Target, a bacterial RES domain-containing protein: MPAAYRIVKARHARAAFSGEGARLAGGRWSLPGDTVVYASASLALAAIETFVHLGESGLHLRFVHFRIEIPEGAAIERCTKPPPHWRAEPPRDESMRYGSRWLRSGRTAVLQGPSAIVPSESNYLLNPRHPDFRRIRIGRALPFVFDPRMWK

Starting design, an 85-residue minibinder: GKKELEEIIKKLKEVKKLYKQKSKEADKKALKLVKESIKIIANAKKPDNEIVARLYELAELIEDGLDYGKKVEFTIKFVKEKLAQ

Backbone model:
């Protein structure tokens, strides 16, 4: 069942799997300088993960989403014991270093970890420079529209 | 270092003033100041990854035309906390 979902702003669609955004800014599970792509275990989770950053003025933004198929042959490492403060907002150094250690190890193309928003559900980190990344199937960009009532 | 954090705080306080002007021209100036702040911390001997992330988040809000007032205030407080350590 290894499908994942990624929502990006439409202006970033062409580079959605380059890892450039995370390389520049870092993320919850990665340091600046490290190339990685974030995805979620469901489209609904991806939507929540995106929405929390939009604020009330986000209605004008356009998004696309991708379905990502992780084949059985691509190993997935799991974060079973998250570091301290991994749910902190904004993200803290401890979880950034955790994910970056995995990334730099080169052990797997995929890391599965808990969502800070919905901890019983998973997000994925994808290493676009891992040899097994080419085995991951990325669907075409499809429009994604947040329900306007979410800005009530 | 201390000098870098003090310079970043000064620039972010100007971003806060520009935010209150509610204009596209002020937003362009604010974005420039945030990008300058990123360069300052990225060129520091020991870059603070948490400050980098917060500054990039602030820049993205400005680039997207989203409300950035609360983010700049929280970022100033955070950098001040780092300065006080």
């Amino acid at each position: 069942m290894p499908a994942a979902y990624r929502i990006v702003k439409a202006r970033h669609a062409r580079a959605a799997f380059s890892g450039e955004g995370a390389r520049l800014a870092g993320g919850r599970w990665s340091l600046p300088g490290d190339t990685v792509v974030y995805a979620s275990a469901s489209l609904a989770l991806a939507a929540i993960e995106t929405f929390v950053h939009l604020g009330e003025s986000g209605l004008h933004l356009r998004f696309v989403h991708f379905r990502i198929e992780i084949p059985e042959g691509a190993a997935i490492e799991r974060c079973t014991k998250p570091p301290p403060h991994w749910r902190a907002e904004p993200p803290r150094d401890e979880s950034m270093r955790y994910g970056s250690r995995w990334l730099r190890s080169g052990r797997t193309a995929v890391l599965q970890g808990p969502s800070a928003i919905v901890p019983s559900e998973s997000n994925y980190l994808l290493n676009p420079r891992h040899p097994d990344f080419r085995r991951i199937r990325i669907g075409r960009a499809l429009p994604f529209v947040f329900d306007p009532r979410m800005w009530k | 270092g201390k000098k870098e954090l003090e310079e970043i705080i000064k620039k972010l306080k100007e971003v806060k003033k520009l935010y209150k002007q509610k204009s596209k021209e002020a937003d362009k100036k604010a974005l420039k100041l945030v990008k300058e702040s990123i360069k300052i911390i990225a060129n520091a001997k020991k870059p603070d990854n948490e400050i980098v992330a917060r500054l990039y988040e602030l820049a993205e809000l400005i680039e997207d035309g989203l409300d950035y007032g609360k983010k700049v205030e929280f970022t100033i407080k955070f950098v001040k906390e780092k300065l006080a350590q």

The site was made mostly of target loops, with a few helical residues and K9 on a strand. The binder lay across it mainly through helix 3. The early part of that helix met target L31, P32 and the stretch from P90 to E94, and its middle rested against target L24 and A25. Its far end and the following loop reached the target's basic K9 and R11, along with S57, H60 and L61.

All structures and binding effects described here were computed, and none was measured. Each step made one replacement in the binder and was compared with the baseline, the best design up to that point.

The first step, N49P, was classified as affinity-reducing in the prediction. Binder N49, early in helix 3, had rested against target L31 and P32. The proline variant could not be placed reliably on the target, so there were no new contacts to explain the loss. The starting design remained the baseline.

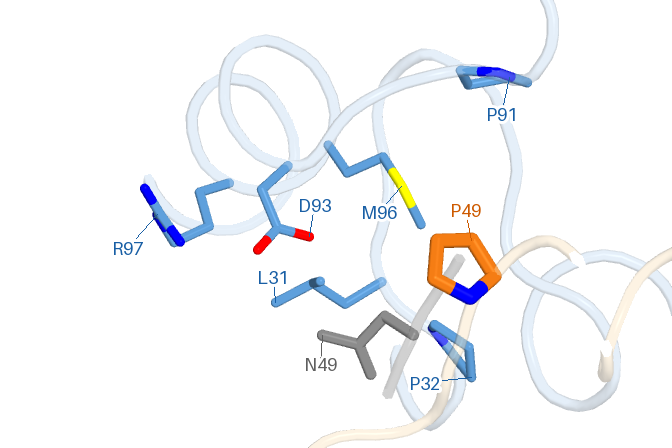
N49P near target L31, P32 and M96, with the old side chain in gray, the new one in orange and target residues in blue. Throughout, dashed lines are the polar contacts of just the one model drawn; the text goes by what most predictions agree on, which may be fewer bonds.

The D64L replacement was predicted to compromise affinity for the target. Binder D64, at the far end of helix 3, had formed salt bridges with target K9 and R11, lain against K9 and L61, and made a backbone hydrogen bond to H60. Leucine is similarly branched but uncharged, so losing the salt bridges was the likely cost. No dependable binding mode emerged, and D64 stayed.

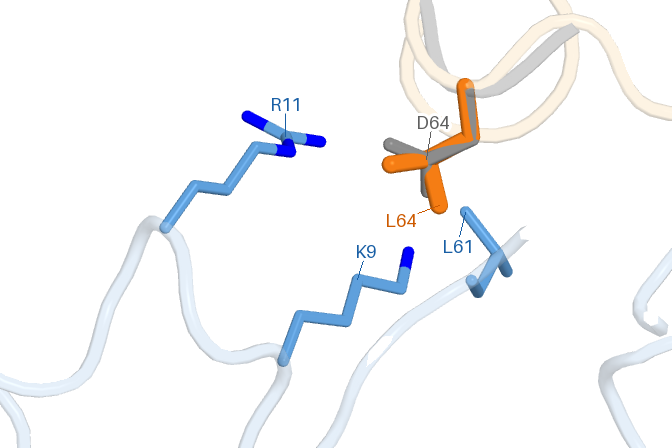
D64L, laid onto the earlier design's pose, with target K9, R11 and L61.

With E50D, the binder was expected to bind less strongly. Binder E50, on helix 3, had touched target R92 and D93 and hydrogen-bonded to the D93 backbone, despite the nearby negative charge of target E94. Aspartate keeps the charge but is one methylene shorter, which may have placed it poorly beside these acidic residues. The variant's position was too uncertain to confirm this, and it was set aside.

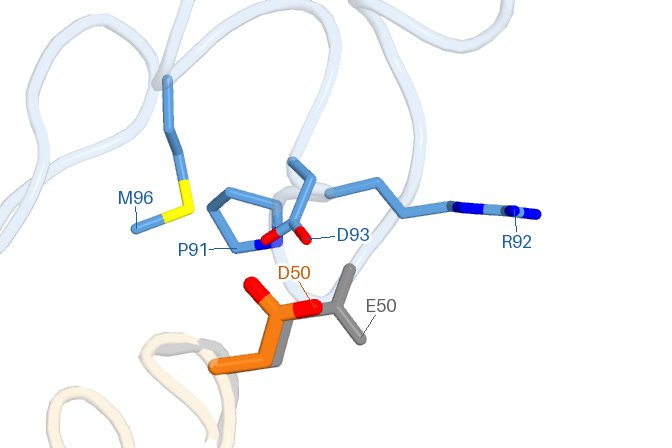
E50D with target P91, R92, D93 and M96.

The prediction classed D64S as affinity-reducing. Serine can form hydrogen bonds, but it is short and neutral, and cannot reproduce the aspartate's salt bridges to target K9 and R11. The complex was not modelled with confidence, though the outcome suggested that polarity alone was insufficient here. The baseline was unchanged.

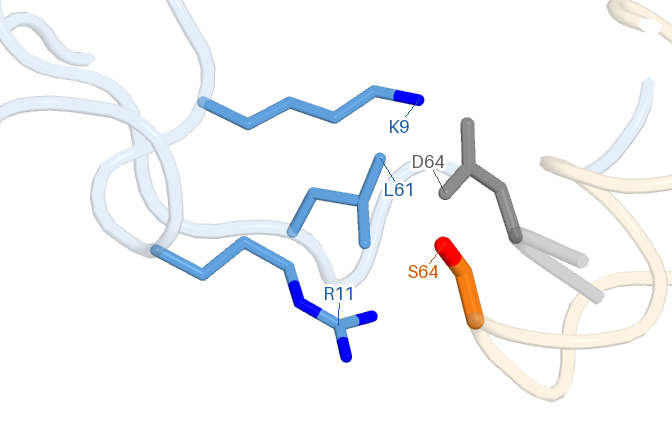
D64S with target K9, R11 and L61.

The R54L replacement boosted predicted affinity for the target. Binder R54, on helix 3, had leaned on target P90. Leucine kept that contact, and binder F74, on helix 4, now joined it against the same proline. A proline ring offers a nonpolar surface and no charge for arginine to pair with, so a compact hydrophobic neighbor plausibly suited it better. R54L was carried forward as the new baseline.

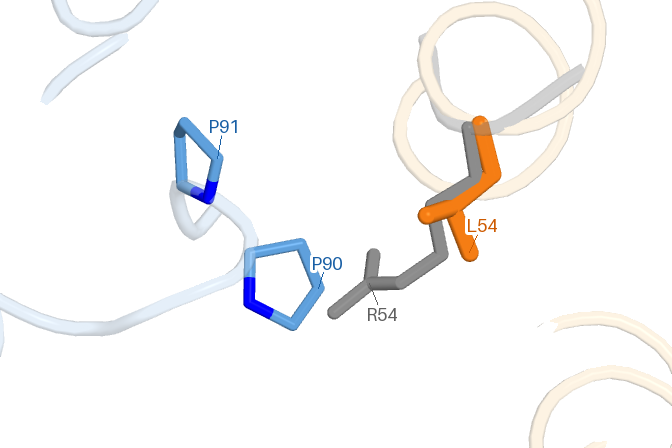
R54L with target P90 and P91.

Edited by D64W, this baseline was predicted to bind far less strongly. Tryptophan removed the charge that had paired with target K9 and R11 and put a large ring system where a small side chain had fitted against target L61. Crowding may have added to the loss of charge, but there was no trustworthy arrangement of the complex to inspect. The replacement was dropped.

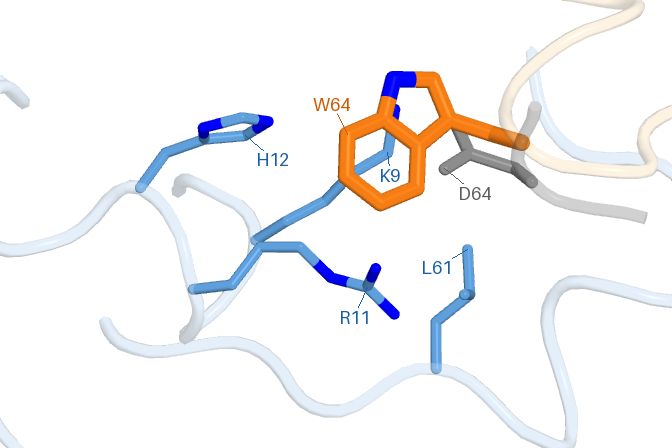
D64W with target K9, R11, H12 and L61.

Y56R fell into the affinity-reducing class in the calculation. Binder Y56, midway along helix 3, had covered target L24 and A25, and arginine reached the same residues, so the contacts alone did not explain the difference. One reading is that a flat ring suited this nonpolar patch better than a flexible, charged chain. The baseline kept its tyrosine.

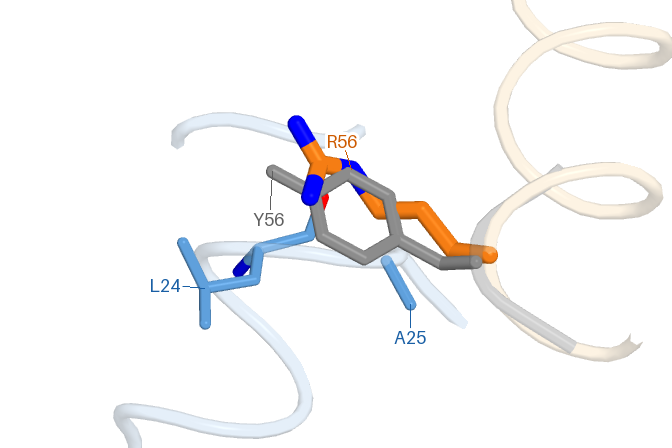
Y56R with target L24 and A25.

The E50N replacement largely spared predicted affinity. In the current baseline, binder E50 had a salt bridge to target R92 and a hydrogen bond to the D93 backbone, but also sat near the negative charge of D93. Asparagine instead touched target P90 and hydrogen-bonded to the P91 backbone.

Other contacts moved too. Binder N49 left target L31, gaining a hydrogen bond to D93 and contact with M96, and binder E60 gained a salt bridge to target R11. Binder L54 lost target P90, and binder L66 lost the target's own L54. The gains and losses apparently balanced, and E50N was not adopted.

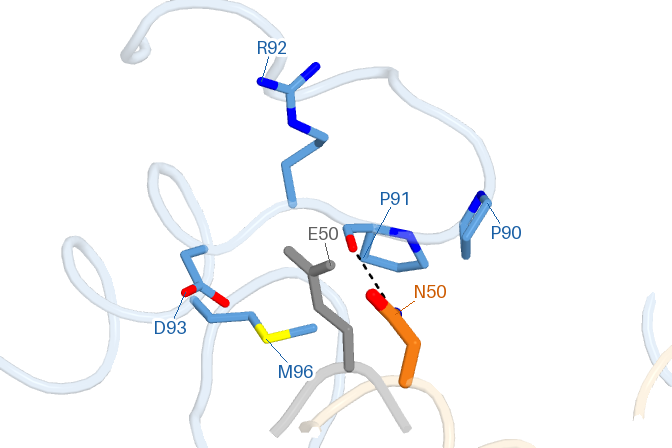
E50N with target P90, P91, R92 and D93.

With D64N, the binder was expected to hold the target far less strongly. Asparagine has nearly the size and shape of aspartate, with a neutral amide in place of the carboxylate, which made this a particularly clean comparison. Although the variant could not be positioned reliably, the result pointed to charge pairing with target K9 and R11 as the main contribution of binder D64, which was retained.

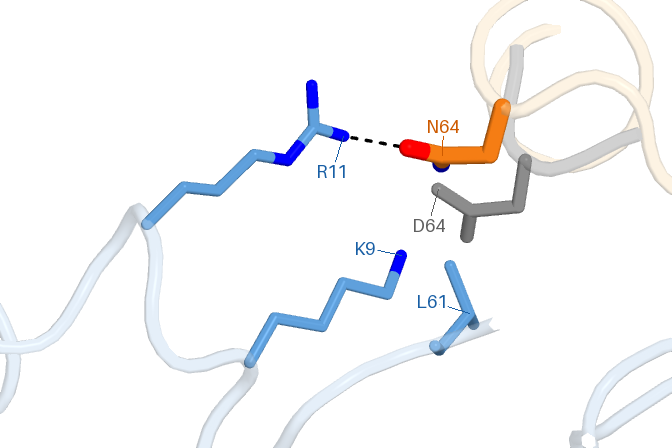
D64N with target K9, R11 and L61.

L66Y was computed to be strongly affinity-reducing. Binder L66, in the loop after helix 3, had nestled against target L54 and L61 in this baseline. Tyrosine is longer, flatter and tipped with a hydroxyl, and it may have fitted badly among these leucines. No convincing bound structure was available to check that idea, and the leucine stayed.

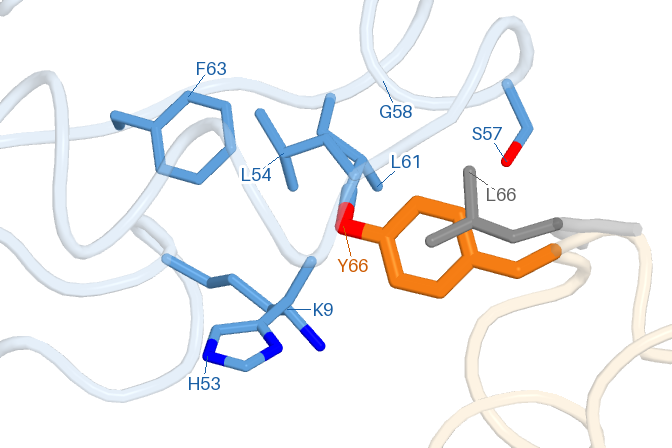
L66Y with target H53, L54, S57, G58 and L61.

The N49R replacement severely compromised modelled affinity. Where binder N49 had touched target L31 and P32, arginine touched P32 and M96 and hydrogen-bonded to the P91 backbone. The binder also shifted on the target. Binder E60 gained a hydrogen bond to target H12, while binder E50 lost its contact with target R92 and its bond to the D93 backbone, along with its closeness to that residue's charge. Accommodating the long side chain probably cost more than the new hydrogen bonds returned, and the baseline stood.

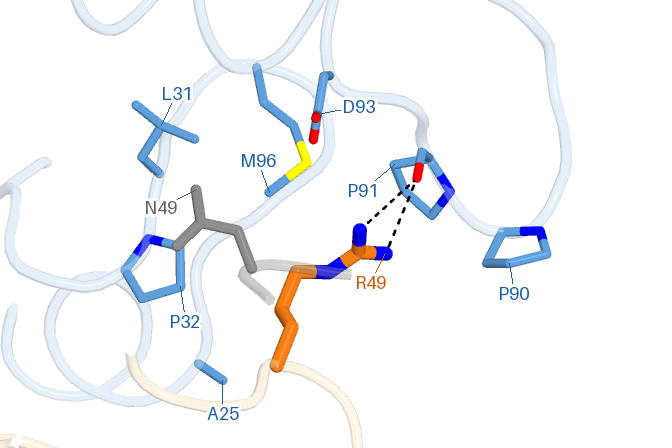
N49R with target L31, P32, P91 and M96.

When N49P was made in the baseline carrying R54L, the binder was predicted to bind more strongly. Proline kept the asparagine's contacts with target L31 and P32 and added M96. Its compact, nonpolar ring plausibly suited these neighbors, and proline is often tolerated near the beginning of a helix.

The same replacement had fared worse in the starting design, which differed only at binder position 54. Its benefit therefore depended on context, perhaps because leucine helped seat the helix against target P90. N49P joined R54L in the baseline.

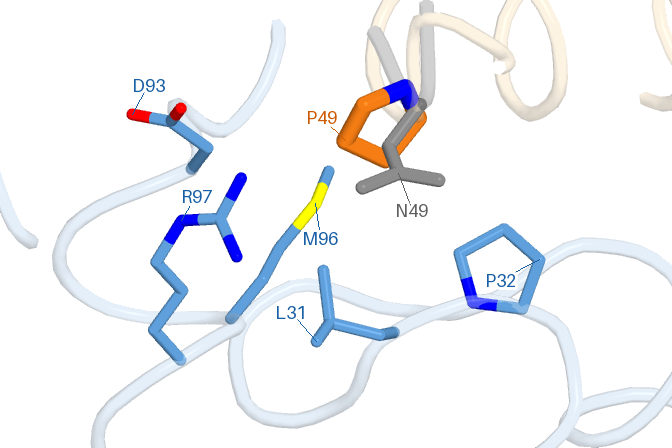
N49P with target L31, P32, D93, M96 and R97.

The calculation classed A53Y as strongly affinity-enhancing. Binder A53, on helix 3, had only grazed target A25. Tyrosine reached target G26, G27, P91 and M96, and binder E57 gained a hydrogen bond to target H53. Glycines leave the backbone accessible to a flat ring, while proline and methionine offer nonpolar surfaces, so tyrosine probably filled space that alanine had left empty. A53Y was carried forward with N49P and R54L.

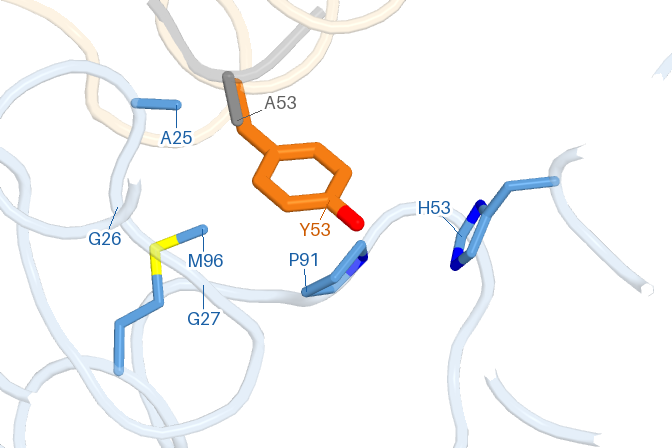
A53Y with target A25, G26, G27, H53, P91 and M96.

The D67N replacement left predicted affinity about where it was. Binder D67, in the loop after helix 3, had sat near the like-charged target E56. Asparagine removed that pairing of negative charges but made only glancing contact with E56. Any repulsion may have been weak to begin with, as is common where water screens charges. The baseline kept D67.

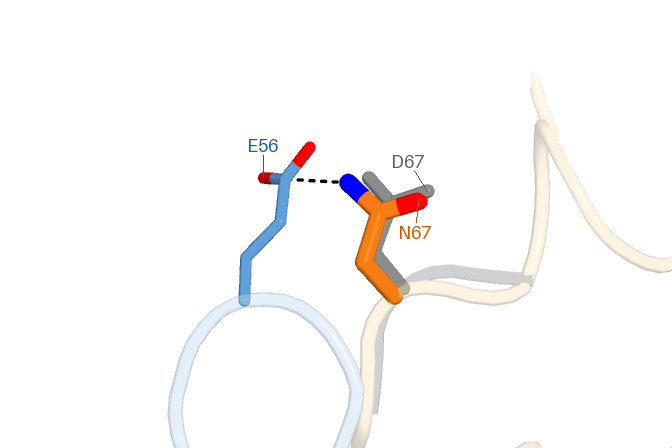
D67N with target E56.

Edited by Y56H, the binder was expected to bind about as strongly as before. Histidine preserved the tyrosine's contacts with target L24 and A25 and added a hydrogen bond to the L24 backbone. Taken with Y56R, this suggested that either ring could serve this patch. The added bond may only have offset the smaller surface, and Y56H was not taken up.

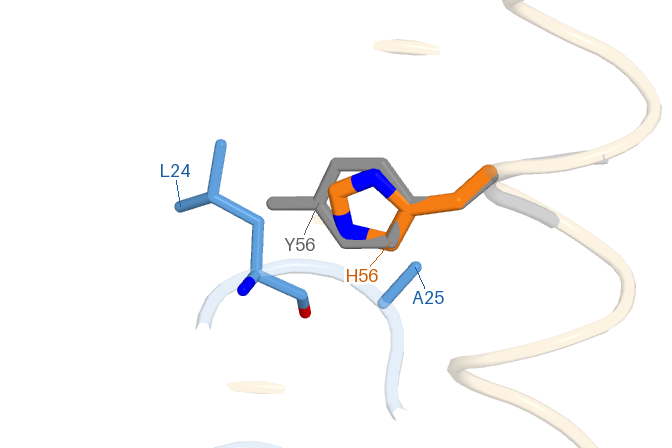
Y56H with target L24 and A25.

F74V was classified as roughly affinity-neutral in the prediction. Binder F74, on helix 4, had lain against target P90, whereas the shorter valine made no consistent contact with the target. Binder E50 gained contact with target D93, and binder E57 came near the like charge of target E89. The phenylalanine's contact seemed dispensable, possibly because binder L54 already covered P90. The baseline was left as it was.

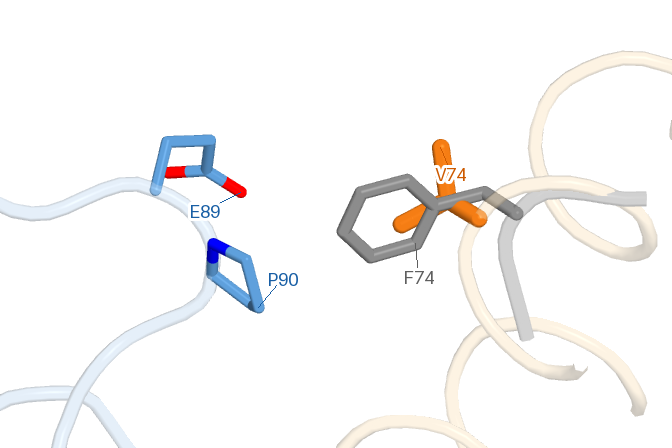
F74V with target E89 and P90.

The best design overall carried N49P, A53Y and R54L. It ranked far above the starting design in predicted binding, and its interface was modelled with confidence.

Final design: GKKELEEIIKKLKEVKKLYKQKSKEADKKALKLVKESIKIIANAKKPDPEIVYLLYELAELIEDGLDYGKKVEFTIKFVKEKLAQ

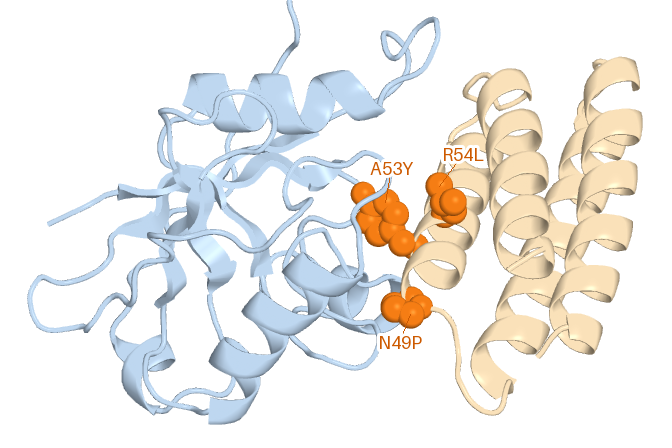
The whole final complex, with the target in pale blue, the binder in pale orange and the side chains from N49P, A53Y and R54L as orange spheres.

Against this target, the predictions favored a helix with close nonpolar packing toward one end and an acidic anchor at the other. For packing, they favored tyrosine at binder position 53, against target G26, G27, P91 and M96, and leucine over arginine at position 54, against target P90. With that leucine present, proline at binder position 49 suited target L31, P32 and M96. The anchor was binder D64, paired with target K9 and R11 and accompanied by a salt bridge from binder E60 to K9. Binder position 56 did best with a ring, tyrosine or histidine, over target L24 and A25, and position 66 with leucine beside target L54 and L61.

There was more latitude at binder positions 50 and 67, which each tolerated asparagine, and at 74, which tolerated valine. The predictions argued against arginine at 49 or 56, aspartate at 50 and tyrosine at 66. Most consistently, they argued against giving up the negative charge at 64, where every replacement tried was expected to weaken binding.